An aspartate stood exposed near the end of a short helix, its carboxylate available to any backbone amides that could be gathered around it. It belonged to UPF0146 protein C449_04086 from Halobacteriales, the target of a nanobody design. Every structure and binding effect described here was computed, and none was measured.

The target sequence, possibly one domain of the protein, was: MNPLTRALAVRLADFDRLVEVGVGARTGLAGALADTGAAVTATDIRSRSVPDGVAFVCDDVTDPALETYTDADAIYARNLPPELHRPARDLARKVDAAFLFTTLGGEFPTVPTATETLPGGTLFRATDRGSVGSGRGGDTRAPDRRVTHGDAGRRGG

The starting nanobody, numbered sequentially rather than by an antibody scheme, was: EVQLLESGGGLVQAGDSLRLSCAASGRTFDSGLMGWFRQAPGKEREFVAAIGRILLITYYADSVKGRFTISRDNAKNTVYLQMNSLKPEDTAIYYCAARDRYSQGKRYRPEGYGYWGQGTQVTVSS

The two are predicted to dock like this:
């Protein structure tokens, strides 16, 4: 898992219910988040295979089926094209979810954001007035977590 | 099917430490999240701590934060709970739990876990 994908998983791991917009062929982040026990739905305009524990819904963020997003604590996207920043932000506001995304190198957010530096890249978090903060519902009160990266080497079996 | 076997419980004094172990057998690699719950007499089973399989991300109840540490050895399919600075209110039966694929989004609730151990008693005297 590359450094940015790992850092994104750690950063998003406090959310209980997440939706990834535009998952594409790179489903590893959704899988890692589902492994933390989060409810993860991946969306794309094309049908995609997703890891066990991840739900998939074929959907277009510019004309969304709202039932896919209504319970999300956060909506997130990787390498989100600039033309989708506003539609995705508008969707997240409509369903009262946090909105976080990365861009392809050099591209600027087209909606108001706070910038978070992660290993291997930059994460943008929408900061619109009246927007949701991170973690807002029921069982999200676990306040402290630690990432432990033990030796991944192992013997077979 | 997954079988979970807890060990390491016992009687200790307030301020002491204990380390619980939970050995998992069967198809645990599919479950991902594993954790600990506890149940004191007359109370509901409550969340203590959980740890993911891939990135080893950890989650703690507020009441144990800073005192308990959960860890995991995937090669041994074993989860550990290091309990430091124990208090009488930590007295409970401690249950190891493992998630199945069907319990998404309920990390802190017993309903989010499909597999359970038989429990190990921890008693902390004043």
């Amino acid at each position: 898992m590359n450094p940015l994908t790992r850092a994104l998983a750690v950063r998003l791991a406090d959310f209980d219910r997440l939706v990834e917009v535009g998952v594409g062929a790179r489903t590893g982040l959704a899988g890692a988040l589902a492994d933390t026990g989060a409810a993860v739905t991946a969306t794309d305009i094309r049908s995609r295979s997703v890891p066990d524990g991840v739900a998939f819904v074929c959907d277009d963020v510019t004309d969304p089926a709202l039932e896919t997003y209504t319970d999300a604590d956060a909506i997130y996207a990787r390498n989100l094209p600039p033309e989708l920043h506003r539609p995705a932000r508008d969707l997240a506001r409509k369903v009262d979810a946090a909105f976080l995304f990365t861009t392809l190198g050099g591209e600027f957010p087209t909606v108001p954001t706070a910038t978070e530096t992660l290993p291997g890249g930059t994460l943008f978090r929408a900061t619109d007035r009246g927007s949701v903060g991170s973690g807002r519902g029921g069982d999200t009160r676990a306040p402290d977590r630690r990432v432990t990266h033990g030796d991944a080497g192992r013997r077979g079996g | 099917e997954v079988q979970l076997l807890e060990s390491g419980g016992g009687l200790v004094q307030a301020g002491d430490s204990l380390r619980l172990s939970c050995a998992a057998s069967g198809r645990t690699f599919d479950s991902g999240l594993m954790g600990w719950f506890r149940q004191a007499p007359g109370k509901e089973r409550e969340f203590v701590a959980a740890i993911g399989r891939i990135l080893l991300i950890t989650y703690y109840a507020d009441s144990v934060k800073g005192r308990f540490t959960i860890s995991r050895d995937n090669a041994k399919n074993t989860v550990y709970l290091q309990m430091n600075s124990l208090k009488p209110e930590d007295t409970a039966i401690y249950y190891c739990a493992a998630r199945d694929r069907y319990s998404q989004g309920k990390r802190y609730r017993p309903e989010g876990y499909g597999y359970w151990g038989q429990g190990t008693q921890v008693t902390v005297s004043s």

That aspartate, Asp35, accepted hydrogen bonds from the backbone of the binder's Arg53 and Ile54 in CDR2. The same loop reached the target's first helix through Leu55, Ile57 and Tyr59. Leu33 in CDR1 rested on the target's Thr36, while CDR3 met the loops carrying Asp16, Gly37 and Asp52. Mutations always refer to the binder.

Once R53Y and K106P were introduced, the nanobody became a far weaker binder in the prediction, with no reliable pose. Its Arg53 had bonded to the target's Asp35 through the backbone, which tyrosine could also do, and Lys106 had only grazed the target's Gly37. Proline may have distorted CDR3, although this variant could not separate the two mutations.

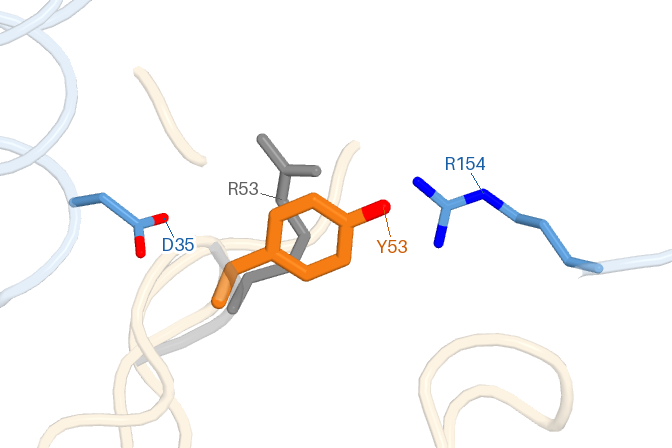
R53Y is laid onto the earlier pose near target Asp35 and Arg154, with the old side chain gray, the new one orange and target residues blue. Here and below, any dashes link polar atoms that lie close in one sampled model; the text goes by what most predictions agree on, which may be fewer bonds.

Applied to the starting binder, I54Y, Y59T and R107Q were predicted to be severely detrimental, leaving the pose uncertain. Ile54 had packed on the target's Asp35, and Tyr59 had bonded to the backbone of its Ala13. Arg107 had combined a salt bridge to target Asp16 with hydrogen bonds to Ala13 and Thr36. A short threonine and a neutral glutamine were probably poor substitutes for such far-reaching donors.

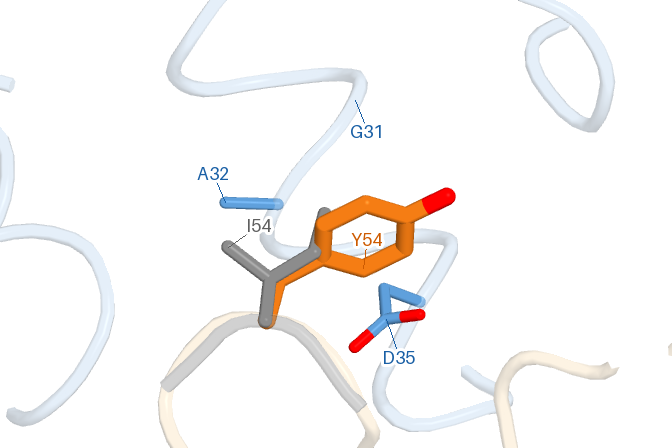
I54Y is laid onto the earlier pose beside target Gly31, Ala32 and Asp35.

The computed outcome for G32Y, L33F and R109K, against the best design so far, was a large loss. In CDR1, Gly32 had lain at the fringe of the target's Asp35 and Leu33 had packed on Thr36; Arg109 in CDR3 had no steady partner. Aromatic rings may have crowded the end of the helix, but no dependable pose emerged to show it.

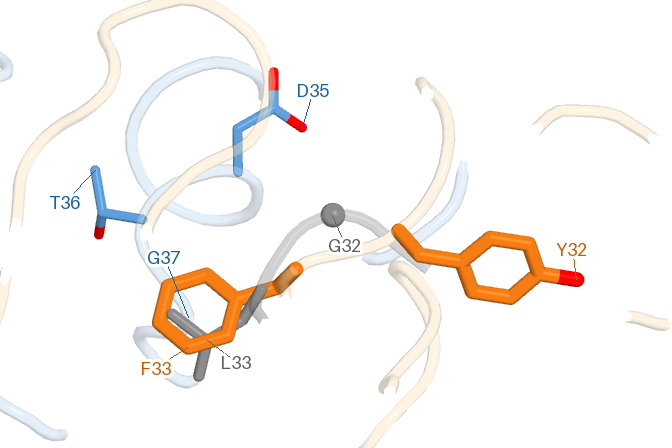
L33F and G32Y are shown with target Asp35, Thr36 and Gly37.

Upon mutation to I57T, Y59D and R101K, the modelled complex formed far less readily and adopted a different pose. Position 57 left the target's nonpolar Val10 and Ala13 to hydrogen-bond with Asp14. Asp59 kept none of the tyrosine's contacts, and Lys101 merely brushed target Arg17 where the arginine had paired with Asp52. The new polar bonds apparently could not repay what was lost.

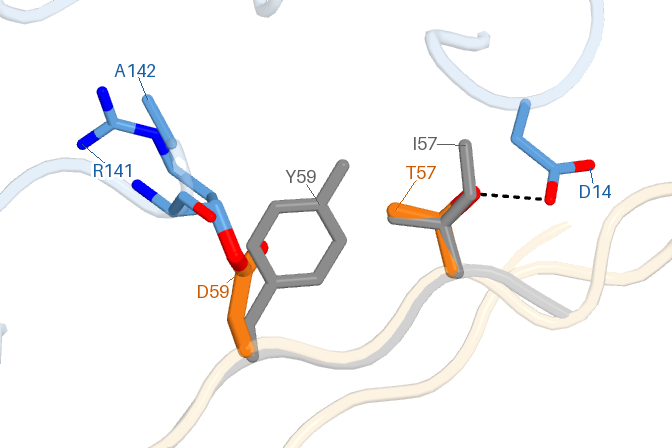
I57T and Y59D are shown with target Asp14, Arg141 and Ala142, the old binder laid onto the new pose.

Following L55S and I57L, the complex showed severely impaired predicted binding and no settled pose. Leu55 had covered the target's Met1 and Arg6, and Ile57 its Val10 and Ala13. Serine offered little nonpolar surface and leucine branched differently from isoleucine, so either could have loosened the grip of CDR2 on this helix.

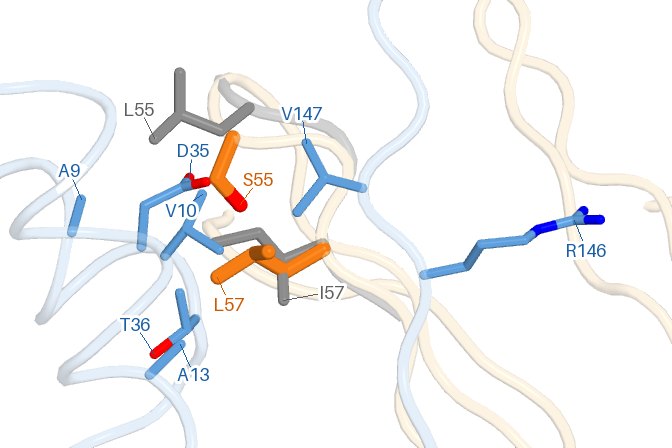
L55S and I57L are laid onto the earlier pose, with target residues including Ala9, Val10 and Ala13.

With L56F, I57P and R109V in place, the nanobody was expected to bind far more weakly and could not be placed with confidence. Of the replaced residues, only Ile57 had steadily touched the target. Proline there would shorten the reach toward Val10 and Ala13 and constrain CDR2, a plausible but unproven cause.

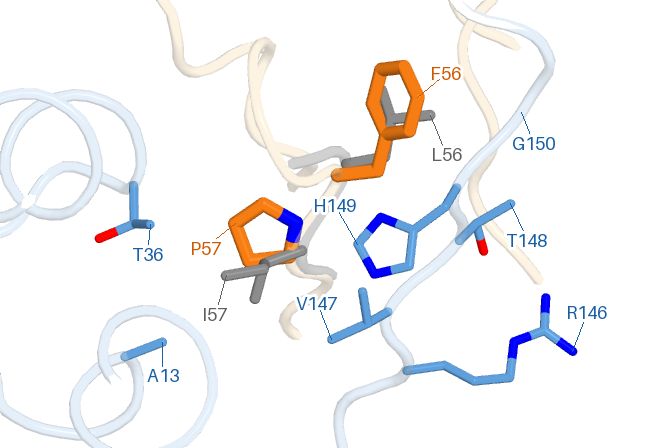
I57P and L56F are laid onto the earlier pose near target Ala13, Thr36 and Arg146 to Gly150.

The pair I54L and K106P was predicted to be highly detrimental, again without a credible pose. Leucine preserved the size and nonpolar character of the residue lying on the target's Asp35. The recurrence of K106P in a heavy loss pointed to the CDR3 backbone, since the lysine itself had hardly met the target.

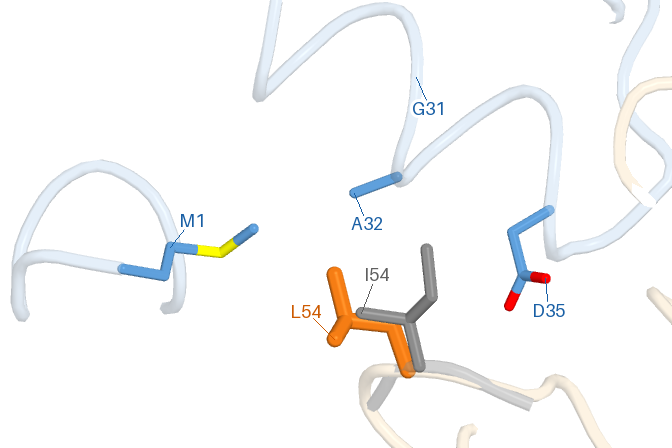
I54L is laid onto the earlier pose with target Met1, Gly31, Ala32 and Asp35.

For L33I, G52N and Y108S, the predicted outcome against the best design so far was a large loss. The binder took a different pose in which none of the new residues held a steady contact. Leu33's packing on the target's Thr36 disappeared, as did the glancing contacts of Gly52 with Asp35 and Tyr108 with Asp16. Altered branching at 33 or added bulk at 52 may have unseated the helix.

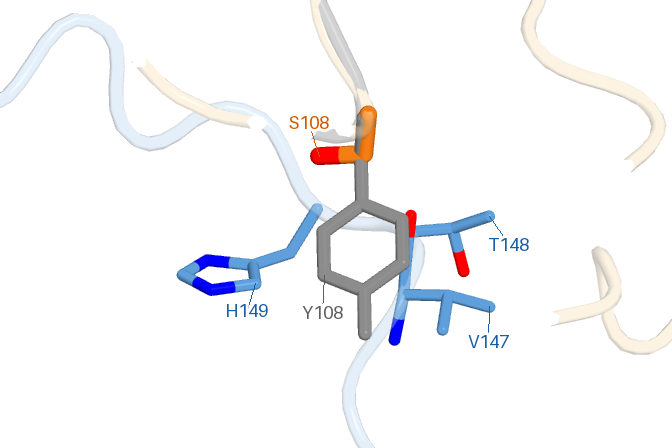
Y108S is shown near target Val147, Thr148 and His149, the old binder laid onto the new pose.

Upon introduction of I54T, Y59H and G105P, the complex was predicted to form much less readily, and its pose was unresolved. Gly105 had made a main-chain hydrogen bond with the target's Gly37, and proline has no amide hydrogen to donate. Threonine also reduced the nonpolar bulk at 54, while histidine may have fallen short of the Ala13 backbone that Tyr59 had reached.

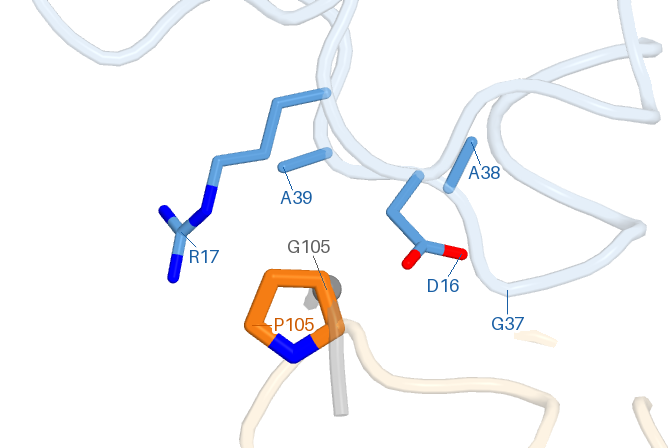
G105P is shown with target Asp16, Arg17, Gly37, Ala38 and Ala39.

Following G52S, R53Y and R109E, the complex showed improved predicted binding, and this variant became the best design so far. In a shifted pose, Ser52 packed on the target's Asp35 and Thr36, suggesting room for a small side chain. Tyr53 kept the backbone bond to Asp35, and Glu109 had no steady partner. The binder's Thr58 gained a bond to the backbone of target Gly150, while Gln104 stopped packing on target Gly53. That R53Y was tolerated here cast further suspicion on K106P.

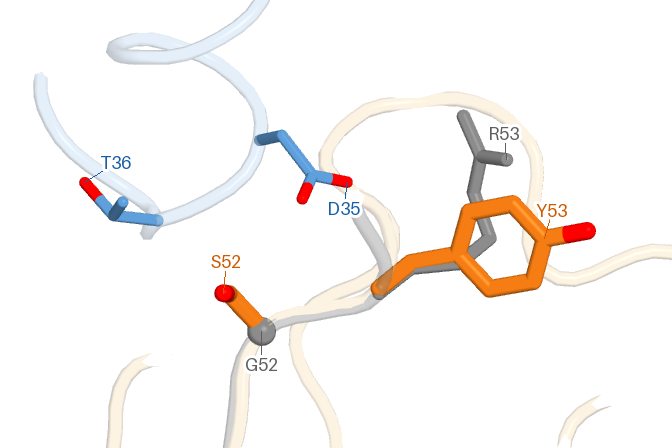
G52S and R53Y are shown with target Asp35 and Thr36, the old binder laid onto the new pose.

Once I54L, G105I and P110A were added, the nanobody became a tighter binder in the model, and all three were carried forward. Leu54 retained the contacts with the target's Asp35 and extended its packing to Ala32. Ile105 gave up the bond to Gly37, and neither it nor Ala110 steadily touched the target. Other CDR3 contacts changed: Tyr102 packed on target Gly53 and bonded to its backbone, while Gln104 left Gly53 and Ala39 to bond with Arg17. The gain could have come from either loop.

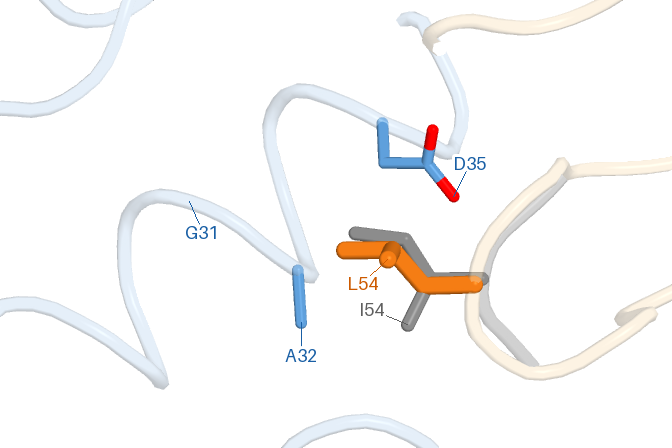
I54L is shown with target Gly31, Ala32 and Asp35.

Applied to this new binder, G32P, L55G and R107E were predicted to be severely detrimental, and no trustworthy pose remained. Gly32 had by now formed a backbone bond to the target's Asp35, which proline could not donate. Glycine at 55 removed the side chain covering Met1 and Arg6. Glutamate at 107 brought negative charge to a site lined by target Asp16 and the backbone carbonyls of Ala13, Phe15 and Thr36. Any of these might have sufficed.

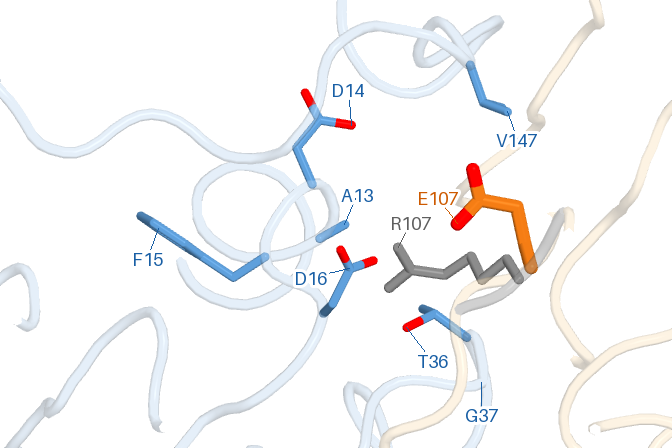
R107E is laid onto the earlier pose, with target residues including Ala13, Phe15, Asp16 and Thr36.

The predicted outcome for T28D and Y108R, relative to the best design so far, was a gain, and both were kept. Neither position, in CDR1 and CDR3 respectively, contacted the target steadily before or after. The binder's Arg101 gained packing on target Gly53, but the contacts did not otherwise explain the improvement.

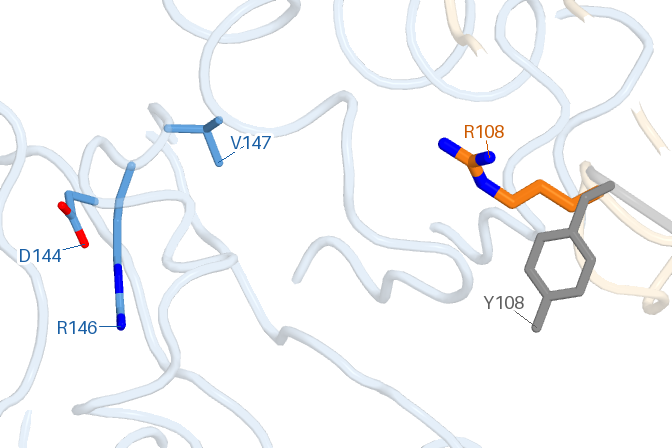
Y108R is shown with target Asp144, Arg146 and Val147.

Upon mutation to L54T and Y59F, the computed complex formed far less readily. Thr54 added a side-chain hydrogen bond to the target's Asp35 but lost Ala32. Phe59 still packed on Ala13 and Thr36 but lacked the hydroxyl that had bonded to the Ala13 backbone. As the pose shifted, Ile57 traded Ala13 for Ala9 and Thr36, and bonds from Gln104 to Arg17 and from Arg107 to Phe15 were lost. The leucine's reach, the tyrosine's hydroxyl or both seemed to keep the binder aligned.

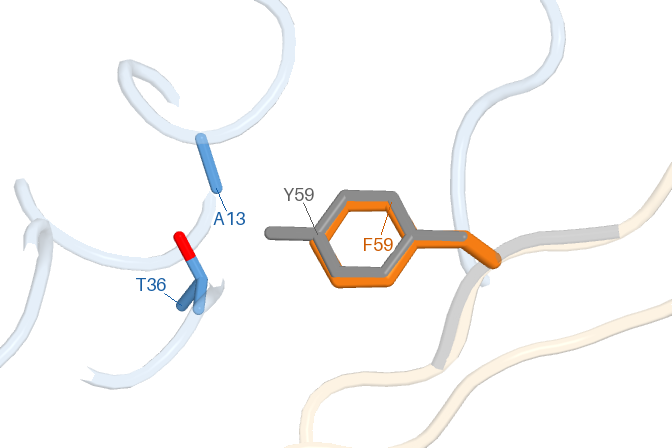
Y59F is shown with target Ala13 and Thr36, the old binder laid onto the new pose.

Following G32R and Y102Q, the complex showed impaired predicted binding. Arg32 only skimmed the target's Asp35, despite their opposite charges. Gln102 still touched target Gly53 but lost the tyrosine's bond to that backbone and its packing on Asp52. The binder's Arg101 also lost its salt bridge to Asp52, and Leu33 its main-chain bond with Asp35. The aromatic ring may have helped to position the neighbouring arginine.

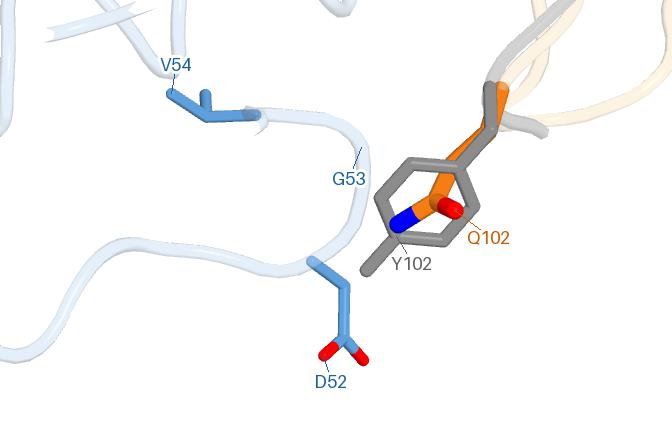
Y102Q is shown with target Asp52, Gly53 and Val54.

Once L54A, R99Y and S103G were introduced, the nanobody became a much weaker predicted binder. Ala54 held no steady contact with the target's Ala32 or Asp35. Tyr99 reproduced the arginine's packing and hydrogen bond at Gly37, and Gly103 lost only a faint touch on Ala39. In the shifted pose Ile105 reached Ala39, but Leu33 lost its hold on Asp35 and Gly37, and Arg101 its packing on Asp52. Truncating Leu54 was the likeliest cause, though it was not tested alone.

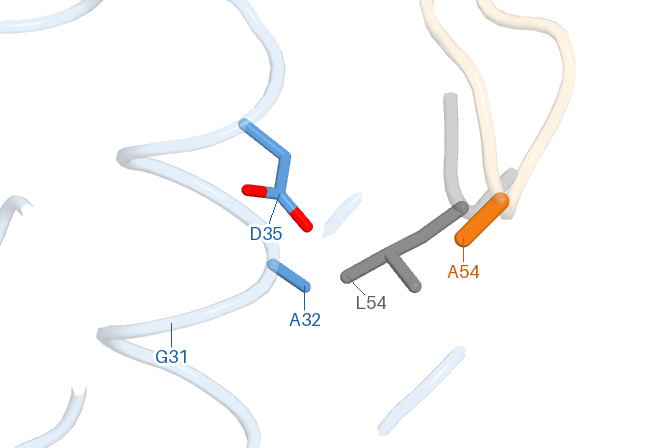
L54A is shown with target Gly31, Ala32 and Asp35.

The best design overall carried T28D, G52S, R53Y, I54L, G105I, Y108R, R109E and P110A. It was predicted to bind far better than the start, with a confidently modelled interface.

Its sequence was: EVQLLESGGGLVQAGDSLRLSCAASGRDFDSGLMGWFRQAPGKEREFVAAISYLLLITYYADSVKGRFTISRDNAKNTVYLQMNSLKPEDTAIYYCAARDRYSQIKRREAEGYGYWGQGTQVTVSS

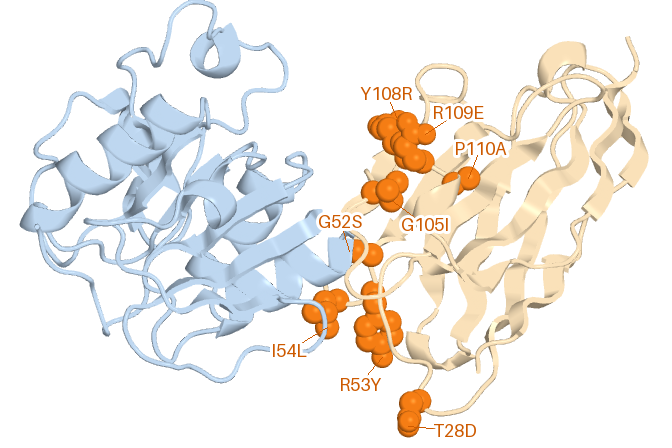
The whole final complex is shown with the target pale blue, the binder pale orange and side chains that differ from the start as orange spheres.

Although mutations were always tested in groups, the predictions favored a consistent arrangement. The target's Asp35 was best served by backbone hydrogen bonds from binder positions 33, 53 and 54, with a small serine at 52 and leucines at 33 and 54 covering the end of the helix. The first helix suited nonpolar side chains, Leu55 and Ile57, together with Tyr59 and its hydroxyl. In CDR3, the models favored Arg107 between target Asp16 and the nearby carbonyls, Arg101 and Tyr102 against the target's Asp52 and Gly53, Gln104 at Arg17, and a long hydrogen-bond donor at 99 for Gly37.

The changes to avoid, on the same computed evidence, were those that accompanied losses: shrinking the side chain at 54 or 55, replacing Ile57, removing the hydroxyl at 59 or the positive charge at 107, adding bulk at 32, and placing proline at 32, 57, 105 or 106.